The target was the chemotaxis protein CheW from Zooshikella: MDKQYLCFHLNGEYFVHSVSSIREVMPYLEPTPVPGSPDIVEGVLNIRGNVVSIISAQKLFNLNKSQTSVDSCIIIFDSQSDLYGLSVDAVDEIVTFNQSKMHVSEAENDLSKSPFIRGTVKHSKGLLIIVDFMNLLVIEQNTLRGG

The starting antibody Fv, numbered sequentially along its heavy chain (HC) and light chain (LC), was: VH: EVQLVQSGAEVKKPGASVKVSCKASGYIFTVYAIYWVRQAPGQGLEWIGEIFPLKGKTNFNEKFKSRATLTVDTSTSTAYLELSSLRSEDTAVYYCARGTLLDYWGQGTLVTVSS VL: DIQMTQSPSSLSASVGDRVTITCKASQNIYNELAWFQQKPGKAPKGLIYSASTLQSGVPSRFSGSGSGTDFTLTISSLQPEDFATYYCQQHYSSSLTFGQGTKVEIK

The two are predicted to dock like this:
């Protein structure tokens, strides 16, 4: 069964995430820093009455931070009871593919060490890195609340 | 270049319905909300509602919830506002705008409701 | 709903004047306030969001300040093209509301 994924990029690499947990994309807004928060957390935003933590995708994957640009975006995820945001370099397109065409990551790849990487898929723009950020909510809750 | 181009002016009788279109270009239509705002002659701005095209979720100003319908056609990158049971006080310019910050606006569509 | 009240309803000023427009929210909206400019027959144009952040391409003579319930839009040196109606808008609650507008007229 074909599924839709939102394509975004970080440091020139293309990433895709299932649209099923995405609420919306918005232009980048500077989050308010929260003292004592983990390094991956840029801060919080109030979005229509909801306090939303904004996580840097670049820092999450230990990438070199690029400067914020006019193309920078925040992807808002809706996870059952909480909203959180992921800042990315740009949002690209919606792509559709069957999960059976995914090449499952092996433990030996640098990206495969991340708990969020699920695999890769070939695309006309190159290799797309498939991610699932549902584990991010568990890590965020343990890190932010326990931290 | 981000553009929102709306359909032309409409003249309607009380009790009728109107459907205003908003065609978007220059960005990924499905991942930005489309807001609808109206302005009666000589009056201020009034939020009607918004639609999130990716999943079709809508939110409405309670004033319009029973009479307004928001839809999208993702194949044409077009959003629609339908307002039913029109009254003379619905005479206004109707705008679509993109995203939480309302950073890009359509040119507006004048809807005149008169007997 | 959060009521947004602007003052004054209208004002007249000369080119070069410093103009201030105030906006008061009926409850705390933190910094979740935007300012829009609208010229006759045109759609509104965003000037400022999050109380003080200028939109791209907006001249630096425009500035915003305030938090909580009291906000101000300032035009440091009024230009002929600034003749317009200005609206504040809160983007804090789930129900968006606008101020009633302030008309700025050139003397």
């Amino acid at each position: 069964m074909d599924k839709q994924y939102l394509c975004f990029h970080l440091n020139g690499e293309y990433f895709v995430h299932s649209v099923s947990s995405i609420r919306e994309v918005m232009p980048y807004l500077e989050p308010t820093p929260v003292p004592g928060s983990p390094d991956i957390v840029e801060g919080v935003l109030n979005i229509r009455g909801n306090v939303v933590s904004i996580i840097s995708a670049q820092k999450l994957f230990n990438l070199n931070k690029s400067q914020t640009s006019v193309d920078s975006c925040i992807i808002i995820f809706d996870s059952q009871s909480d909203l959180y945001g992921l800042s990315v370099d740009a949002v690209d397109e919606i792509v559709t593919f069957n999960q059976s065409k995914m090449h499952v990551s092996e433990a030996e790849n640098d990206l495969s060490k991340s708990p969020f990487i699920r695999g890769t898929v070939k695309h006309s723009k190159g290799l797309l890195i498939i991610v699932d950020f549902m584990n991010l909510l568990v890590i965020e809750q343990n890190t932010l609340r326990g931290g | 270049e981000v553009q929102l181009v709306q359909s032309g002016a409409e003249v309607k009788k009380p009790g009728a319905s109107v459907k205003v279109s908003c065609k978007a270009s220059g960005y990924i239509f499905t991942v930005y909300a489309i807001y609808w705002v109206r302005q009666a002659p000589g009056q201020g701005l009034e939020w009607i509602g918004e639609i999130f095209p990716l999943k079709g979720k809508t939110n409405f100003n309670e004033k319009f919830k029973s009479r307004a319908t928001l839809t999208v056609d993702t194949s044409t990158s077009t959003a629609y506002l339908e307002l039913s049971s029109l009254r003379s006080e619905d005479t206004a310019v109707y705008y679509c705008a993109r995203g939480t910050l309302l950073d890009y606006w359509g040119q507006g569509t004048l809807v005149t409701v008169s007997s | 709903d959060i009521q947004m009240t602007q003052s004054p309803s209208s004002l007249s000023a000369s080119v070069g004047d410093r103009v201030t427009i105030t906006c008061k929210a009926s409850q705390n909206i933190y910094n979740e306030l935007a300012w829009f400019q609208q010229k006759p027959g045109k759609a509104p144009k965003g000037l400022i969001y999050s109380a003080s952040t200028l939109q791209s391409g907006v001249p630096s003579r425009f500035s915003g300040s305030g938090s909580g319930t009291d906000f101000t839009l300032t035009i440091s040196s009024l230009q002929p093209e600034d003749f317009a109606t200005y609206y504040c808008q809160q983007h804090y609650s789930s129900s968006l509301t606008f101020g009633q507008g302030t008309k700025v007229e050139i003397k």

All structures and binding effects described here were computed, and none of the antibodies was made or assayed.

In round 1, LC p.Asn31Asp greatly reduced predicted binding relative to the starting design, which remained the baseline. This CDR-L1 asparagine had no stable target contact, and the mutant could not be placed reliably, so contacts did not explain the loss.

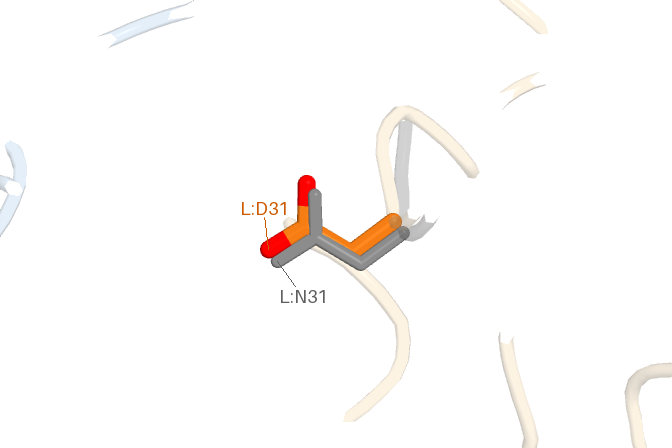
LC p.Asn31Asp overlaid on the baseline pose, with the old side chain gray and the new one orange; target residues, blue in close-ups, were too distant to draw. The close-ups each come from a single predicted structure, whose polar contacts are dashed; a bond that most other predictions lack is treated as absent in the text.

Round 2 introduced LC p.Ser94Thr, which was predicted to bind worse. The CDR-L3 serine had hydrogen-bonded through its backbone to target Arg48. Branching may have disturbed that loop geometry, although the mutant's binding mode was uncertain.

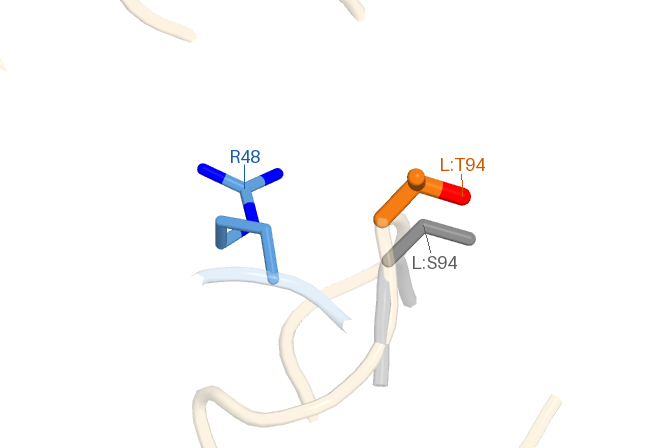
LC p.Ser94Thr with target Arg48.

Round 3 combined HC p.Ile28Val, p.Glu50Tyr and p.Phe52His, and predicted binding fell sharply. In CDR-H1, HC Ile28 had rested against target Asp92 and Glu93; in CDR-H2, HC Glu50 had formed a salt bridge with target Arg48, and HC Phe52 had contacted target Glu24. No dependable complex emerged. Removing the charge partner of Arg48 was a plausible cause, but was not tested alone.

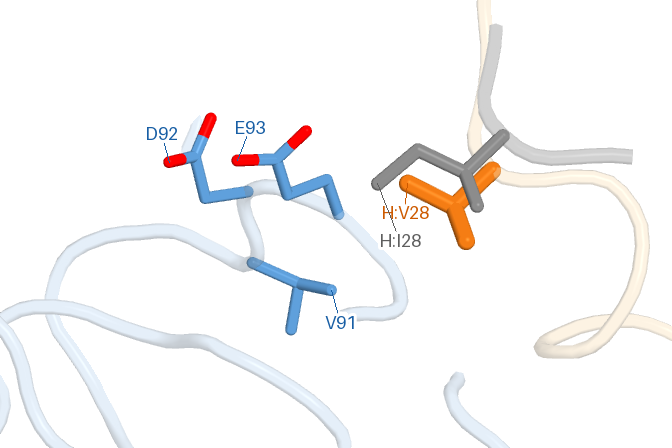
HC p.Ile28Val with target Val91, Asp92 and Glu93.

With LC p.Leu96Tyr in round 4, the antibody was predicted to bind much worse. The CDR-L3 leucine had lain against target Arg48. The mutant's placement was unresolved, but a bulky ring may not have fitted beside an arginine already surrounded by both chains.

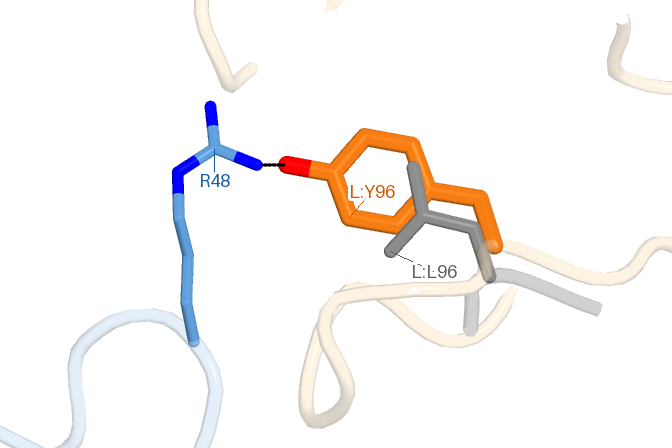
LC p.Leu96Tyr with target Arg48.

In round 5, HC p.Val31Ile, HC p.Thr100Glu and LC p.His91Ser together strongly reduced predicted binding. HC Val31 in CDR-H1 had nestled against target Val25, their backbones joined by a hydrogen bond. HC Thr100 in CDR-H3 and LC His91 in CDR-L3 had only grazed target Glu24 and Arg48, respectively. The variant gave no trustworthy pose, and no single mutation could be blamed.

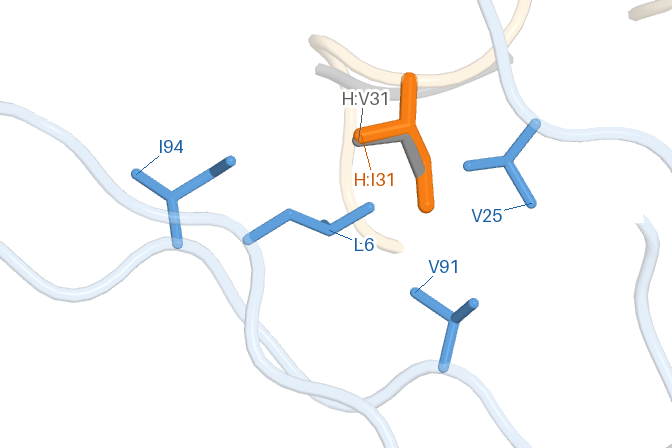
HC p.Val31Ile with target Leu6, Val25, Val91 and Ile94.

Round 6 brought LC p.Glu32Ala, which greatly improved predicted binding and became the baseline. Both residues at this CDR-L1 position contacted target Asn46. Elsewhere, LC Thr53 gained contact with target Leu29, and LC His91 gained a backbone-to-backbone hydrogen bond with target Arg48. Removing a carboxylate that was costly to bury and had no salt bridge to the target may have let the light chain settle closer.

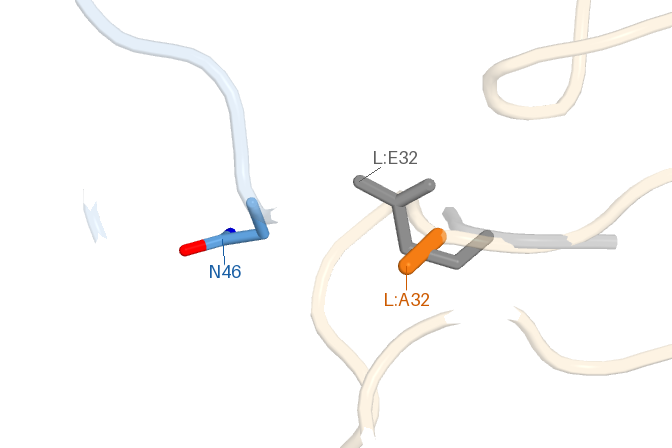
LC p.Glu32Ala with target Asn46.

The round 7 variant, carrying HC p.Leu54Phe, LC p.Tyr30Leu and LC p.Ser93Trp, was predicted to bind far worse than the new baseline. HC Leu54 in CDR-H2 had contacted target Val19 and Ile22, LC Tyr30 in CDR-L1 had brushed target Asn46, and the backbone of LC Ser93 in CDR-L3 had hydrogen-bonded to target Arg48. Either new aromatic group might have caused crowding, but the modelled complex was too uncertain to tell.

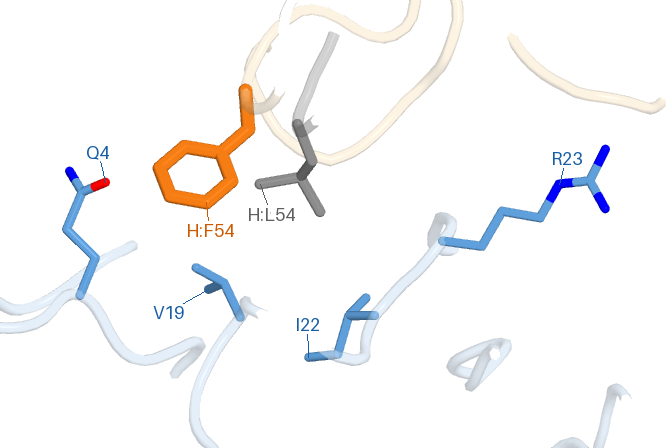
HC p.Leu54Phe with target Gln4, Val19, Ile22 and Arg23.

In round 8, LC p.Tyr92Ser improved predicted binding and was carried forward. This CDR-L3 position gave up the tyrosine's contact with target Asn46 but kept its backbone hydrogen bond to the backbone of target Gly49. The ring was apparently dispensable, and a small polar side chain may have suited this polar surface better.

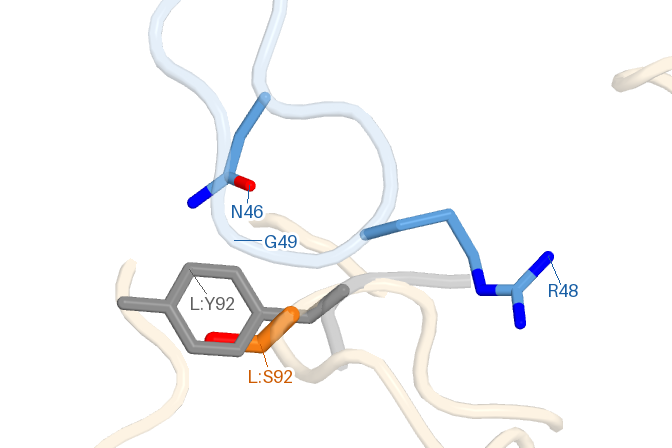
LC p.Tyr92Ser with target Asn46, Arg48 and Gly49.

Round 9 joined HC p.Thr100Asn, LC p.Tyr49Arg and LC p.Ser92Gly, and predicted binding was reduced. In the baseline, HC Thr100 hydrogen-bonded to target Glu24 and contacted Ile47, whereas asparagine only skimmed these residues and Met26. LC framework position 49 still met target Leu29, and LC position 92 kept its bond to target Gly49. However, HC Leu101 lost target Met26, LC Thr53 lost target Leu29, and LC His91 lost a hydrogen bond to the target Asn46 backbone. This suggested a general loosening that could not be assigned to one mutation.

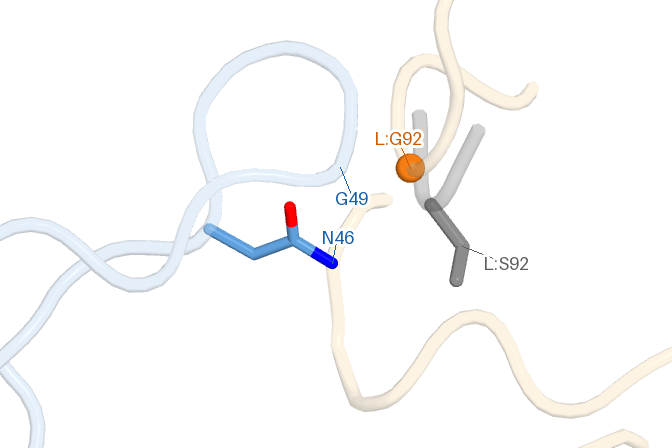
LC p.Ser92Gly with target Asn46 and Gly49.

HC p.Ala33Arg left predicted binding essentially unchanged in round 10 and was not adopted. The CDR-H1 alanine had scarcely reached target Glu24, while arginine formed a salt bridge with it and a hydrogen bond to the target Arg23 backbone. HC Lys55 gained a bond to the target Ile22 backbone but lost packing against target Ser20, and HC Leu54 lost Ile22. These losses, along with repulsion from the nearby Arg23 side chain, may have cancelled the gains.

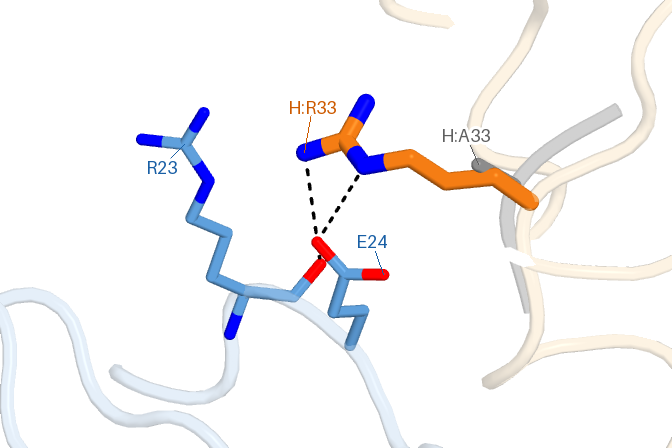
HC p.Ala33Arg with target Arg23 and Glu24.

In round 11, HC p.Tyr32Asn was predicted to bind worse. The CDR-H1 tyrosine had covered target Val25 and Met26, but asparagine retained only a glancing contact with Val25. Packing of HC Leu54, Lys55 and Leu101 against target Ile22, Ser20 and Met26, respectively, also disappeared. This hydrophobic stretch of strand seemed to need a broad side chain.

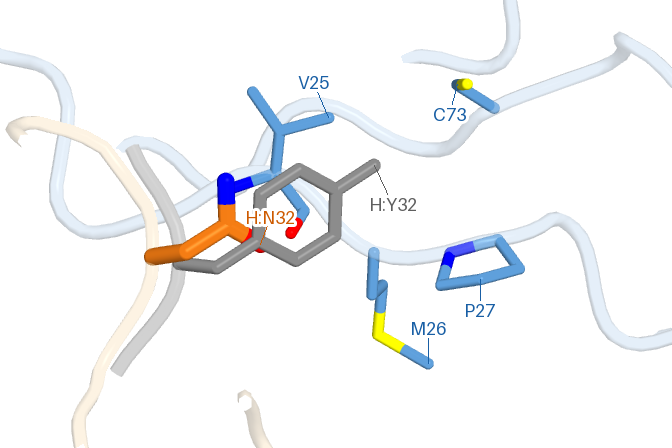
HC p.Tyr32Asn with target Val25, Met26, Pro27 and Cys73.

Round 12 tested LC p.Ser94Arg, with little effect on predicted binding, and the baseline was kept. The backbone hydrogen bond to target Arg48 persisted. Tolerance of arginine suggested that threonine's earlier penalty arose from branching rather than size, although the baselines differed.

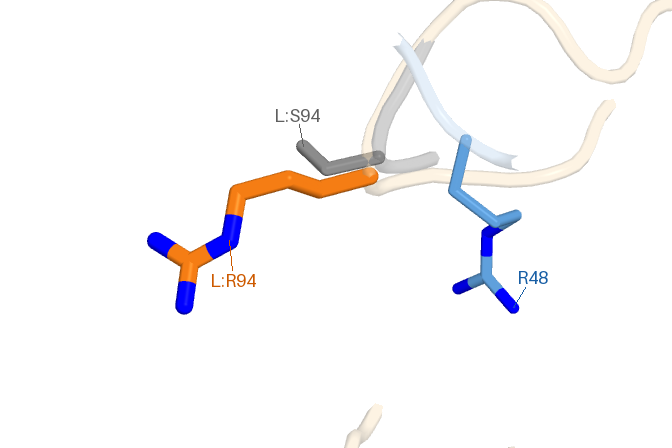
LC p.Ser94Arg with target Arg48.

After HC p.Phe52Tyr in round 13, predicted binding was about the same, and phenylalanine stayed. Both rings lay against target Arg23 and Glu24, and tyrosine added a hydrogen bond to Arg23. That bond may merely have replaced comparable ones with water.

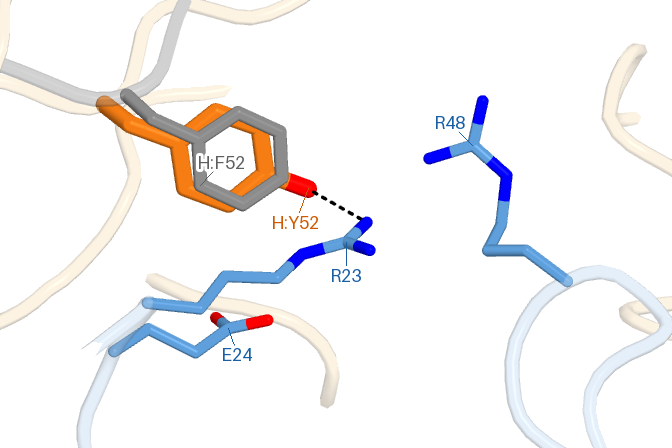
HC p.Phe52Tyr with target Arg23, Glu24 and Arg48.

In round 14, LC p.Leu54Phe reduced predicted binding. The CDR-L2 leucine had marginal contact with target Leu29, and phenylalanine made no lasting contact. HC Leu101, LC Ala32 and LC Thr53 also parted from target Met26, Asn46 and Leu29, respectively, suggesting that the larger residue shifted the interface indirectly.

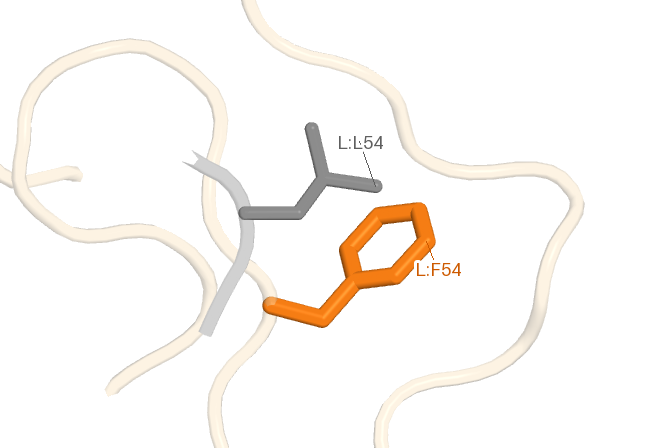
LC p.Leu54Phe, with no target residue near enough to draw.

Round 15 combined HC p.Ile28Leu, p.Ala33Arg and p.Asp103Glu; the variant was predicted to bind better and became the baseline. HC position 28 exchanged target Val91 for Ile94 while keeping Glu93. HC Arg33 reproduced its round 10 interactions, with the same changes at HC Leu54 and Lys55. In CDR-H3, the longer HC Glu103 rested on target Pro27, which aspartate had hardly reached, and HC Thr100 gained target Met26. Because the arginine alone had been neutral, the benefit probably involved one or both of the other mutations, but their shares were not separated.

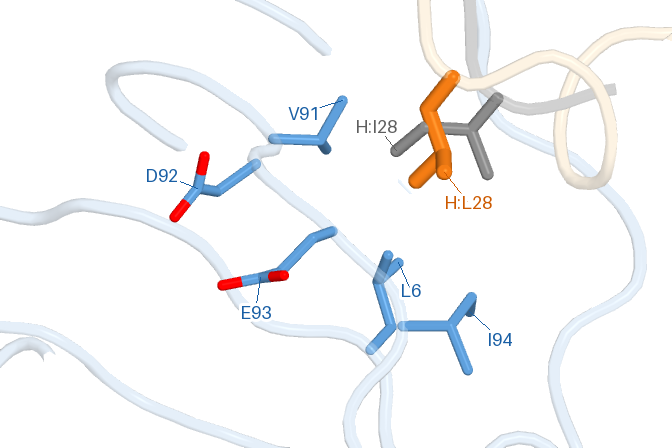
HC p.Ile28Leu with target Leu6, Val91, Asp92, Glu93 and Ile94.

HC p.Leu28Lys, in round 16, greatly reduced predicted binding. Leucine had contacted target Glu93 and Ile94, whereas lysine lay along target Asp92 and Glu93 without forming a salt bridge. Hydrophobic contact apparently mattered more here than proximity to opposite charges.

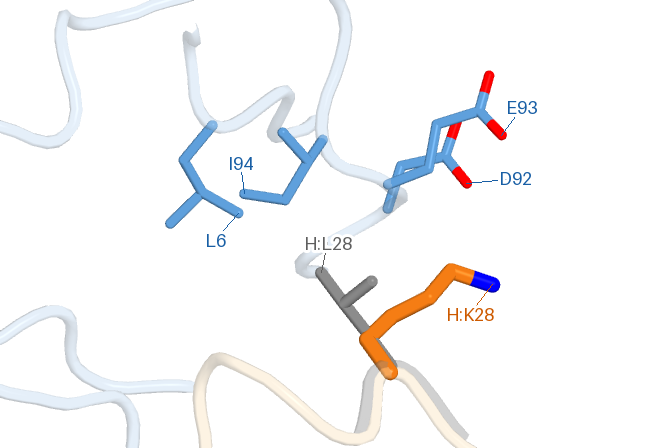
HC p.Leu28Lys with target Leu6, Asp92, Glu93 and Ile94.

In round 17, HC p.Thr30Asn made no appreciable difference to predicted binding and was not retained. Asparagine at this CDR-H1 position met target Ile94 more fully than threonine had, but a polar amide probably gained little from an aliphatic partner.

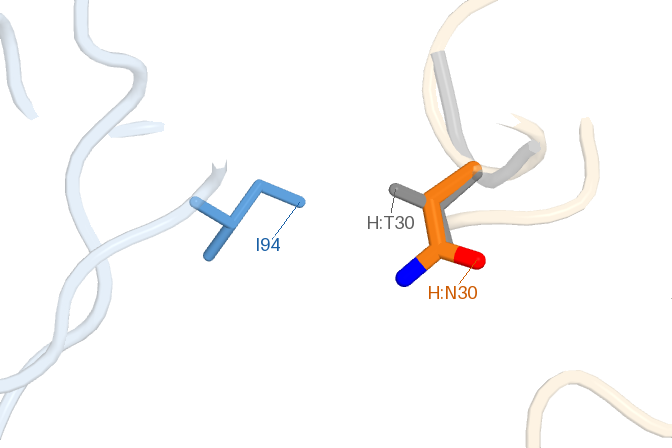
HC p.Thr30Asn with target Ile94.

The best design was the round 15 baseline, predicted to bind far better than the start. It carried HC p.Ile28Leu, p.Ala33Arg and p.Asp103Glu with LC p.Glu32Ala and p.Tyr92Ser, and its interface was modelled with confidence.

Its sequence was: VH: EVQLVQSGAEVKKPGASVKVSCKASGYLFTVYRIYWVRQAPGQGLEWIGEIFPLKGKTNFNEKFKSRATLTVDTSTSTAYLELSSLRSEDTAVYYCARGTLLEYWGQGTLVTVSS VL: DIQMTQSPSSLSASVGDRVTITCKASQNIYNALAWFQQKPGKAPKGLIYSASTLQSGVPSRFSGSGSGTDFTLTISSLQPEDFATYYCQQHSSSSLTFGQGTKVEIK

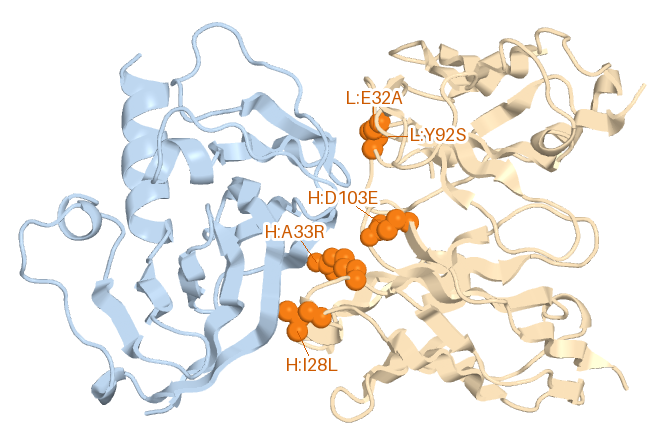
The final complex, with the target pale blue, the binder pale orange and side chains differing from the start as orange spheres.

Overall, the predictions favored a binder that covered the target strand from Arg23 to Pro27 and enclosed the loop residue Arg48. Along the strand, this meant backbone pairing by HC Val31, aromatic rings at HC positions 32 and 52, a hydrogen bond from HC Thr100, and HC Leu101 and Glu103 against target Pro27. At the flanks, an aliphatic residue suited HC position 28 beside target Ile94, while HC Lys55 bonded to the target backbone around Ser20. Target Arg48 was held by acidic HC Glu50, aliphatic LC Leu96 and the CDR-L3 backbone. Near target Asn46, small side chains were preferred, namely alanine at LC position 32 and serine at LC position 92.

The predictions disfavored lysine at HC position 28, a short polar residue at HC position 32, aspartate at LC position 31, threonine at LC position 94, and aromatic replacements for LC Leu54 or Leu96. Extra polar bonds around target Arg23 and Glu24 brought no predicted gain on their own.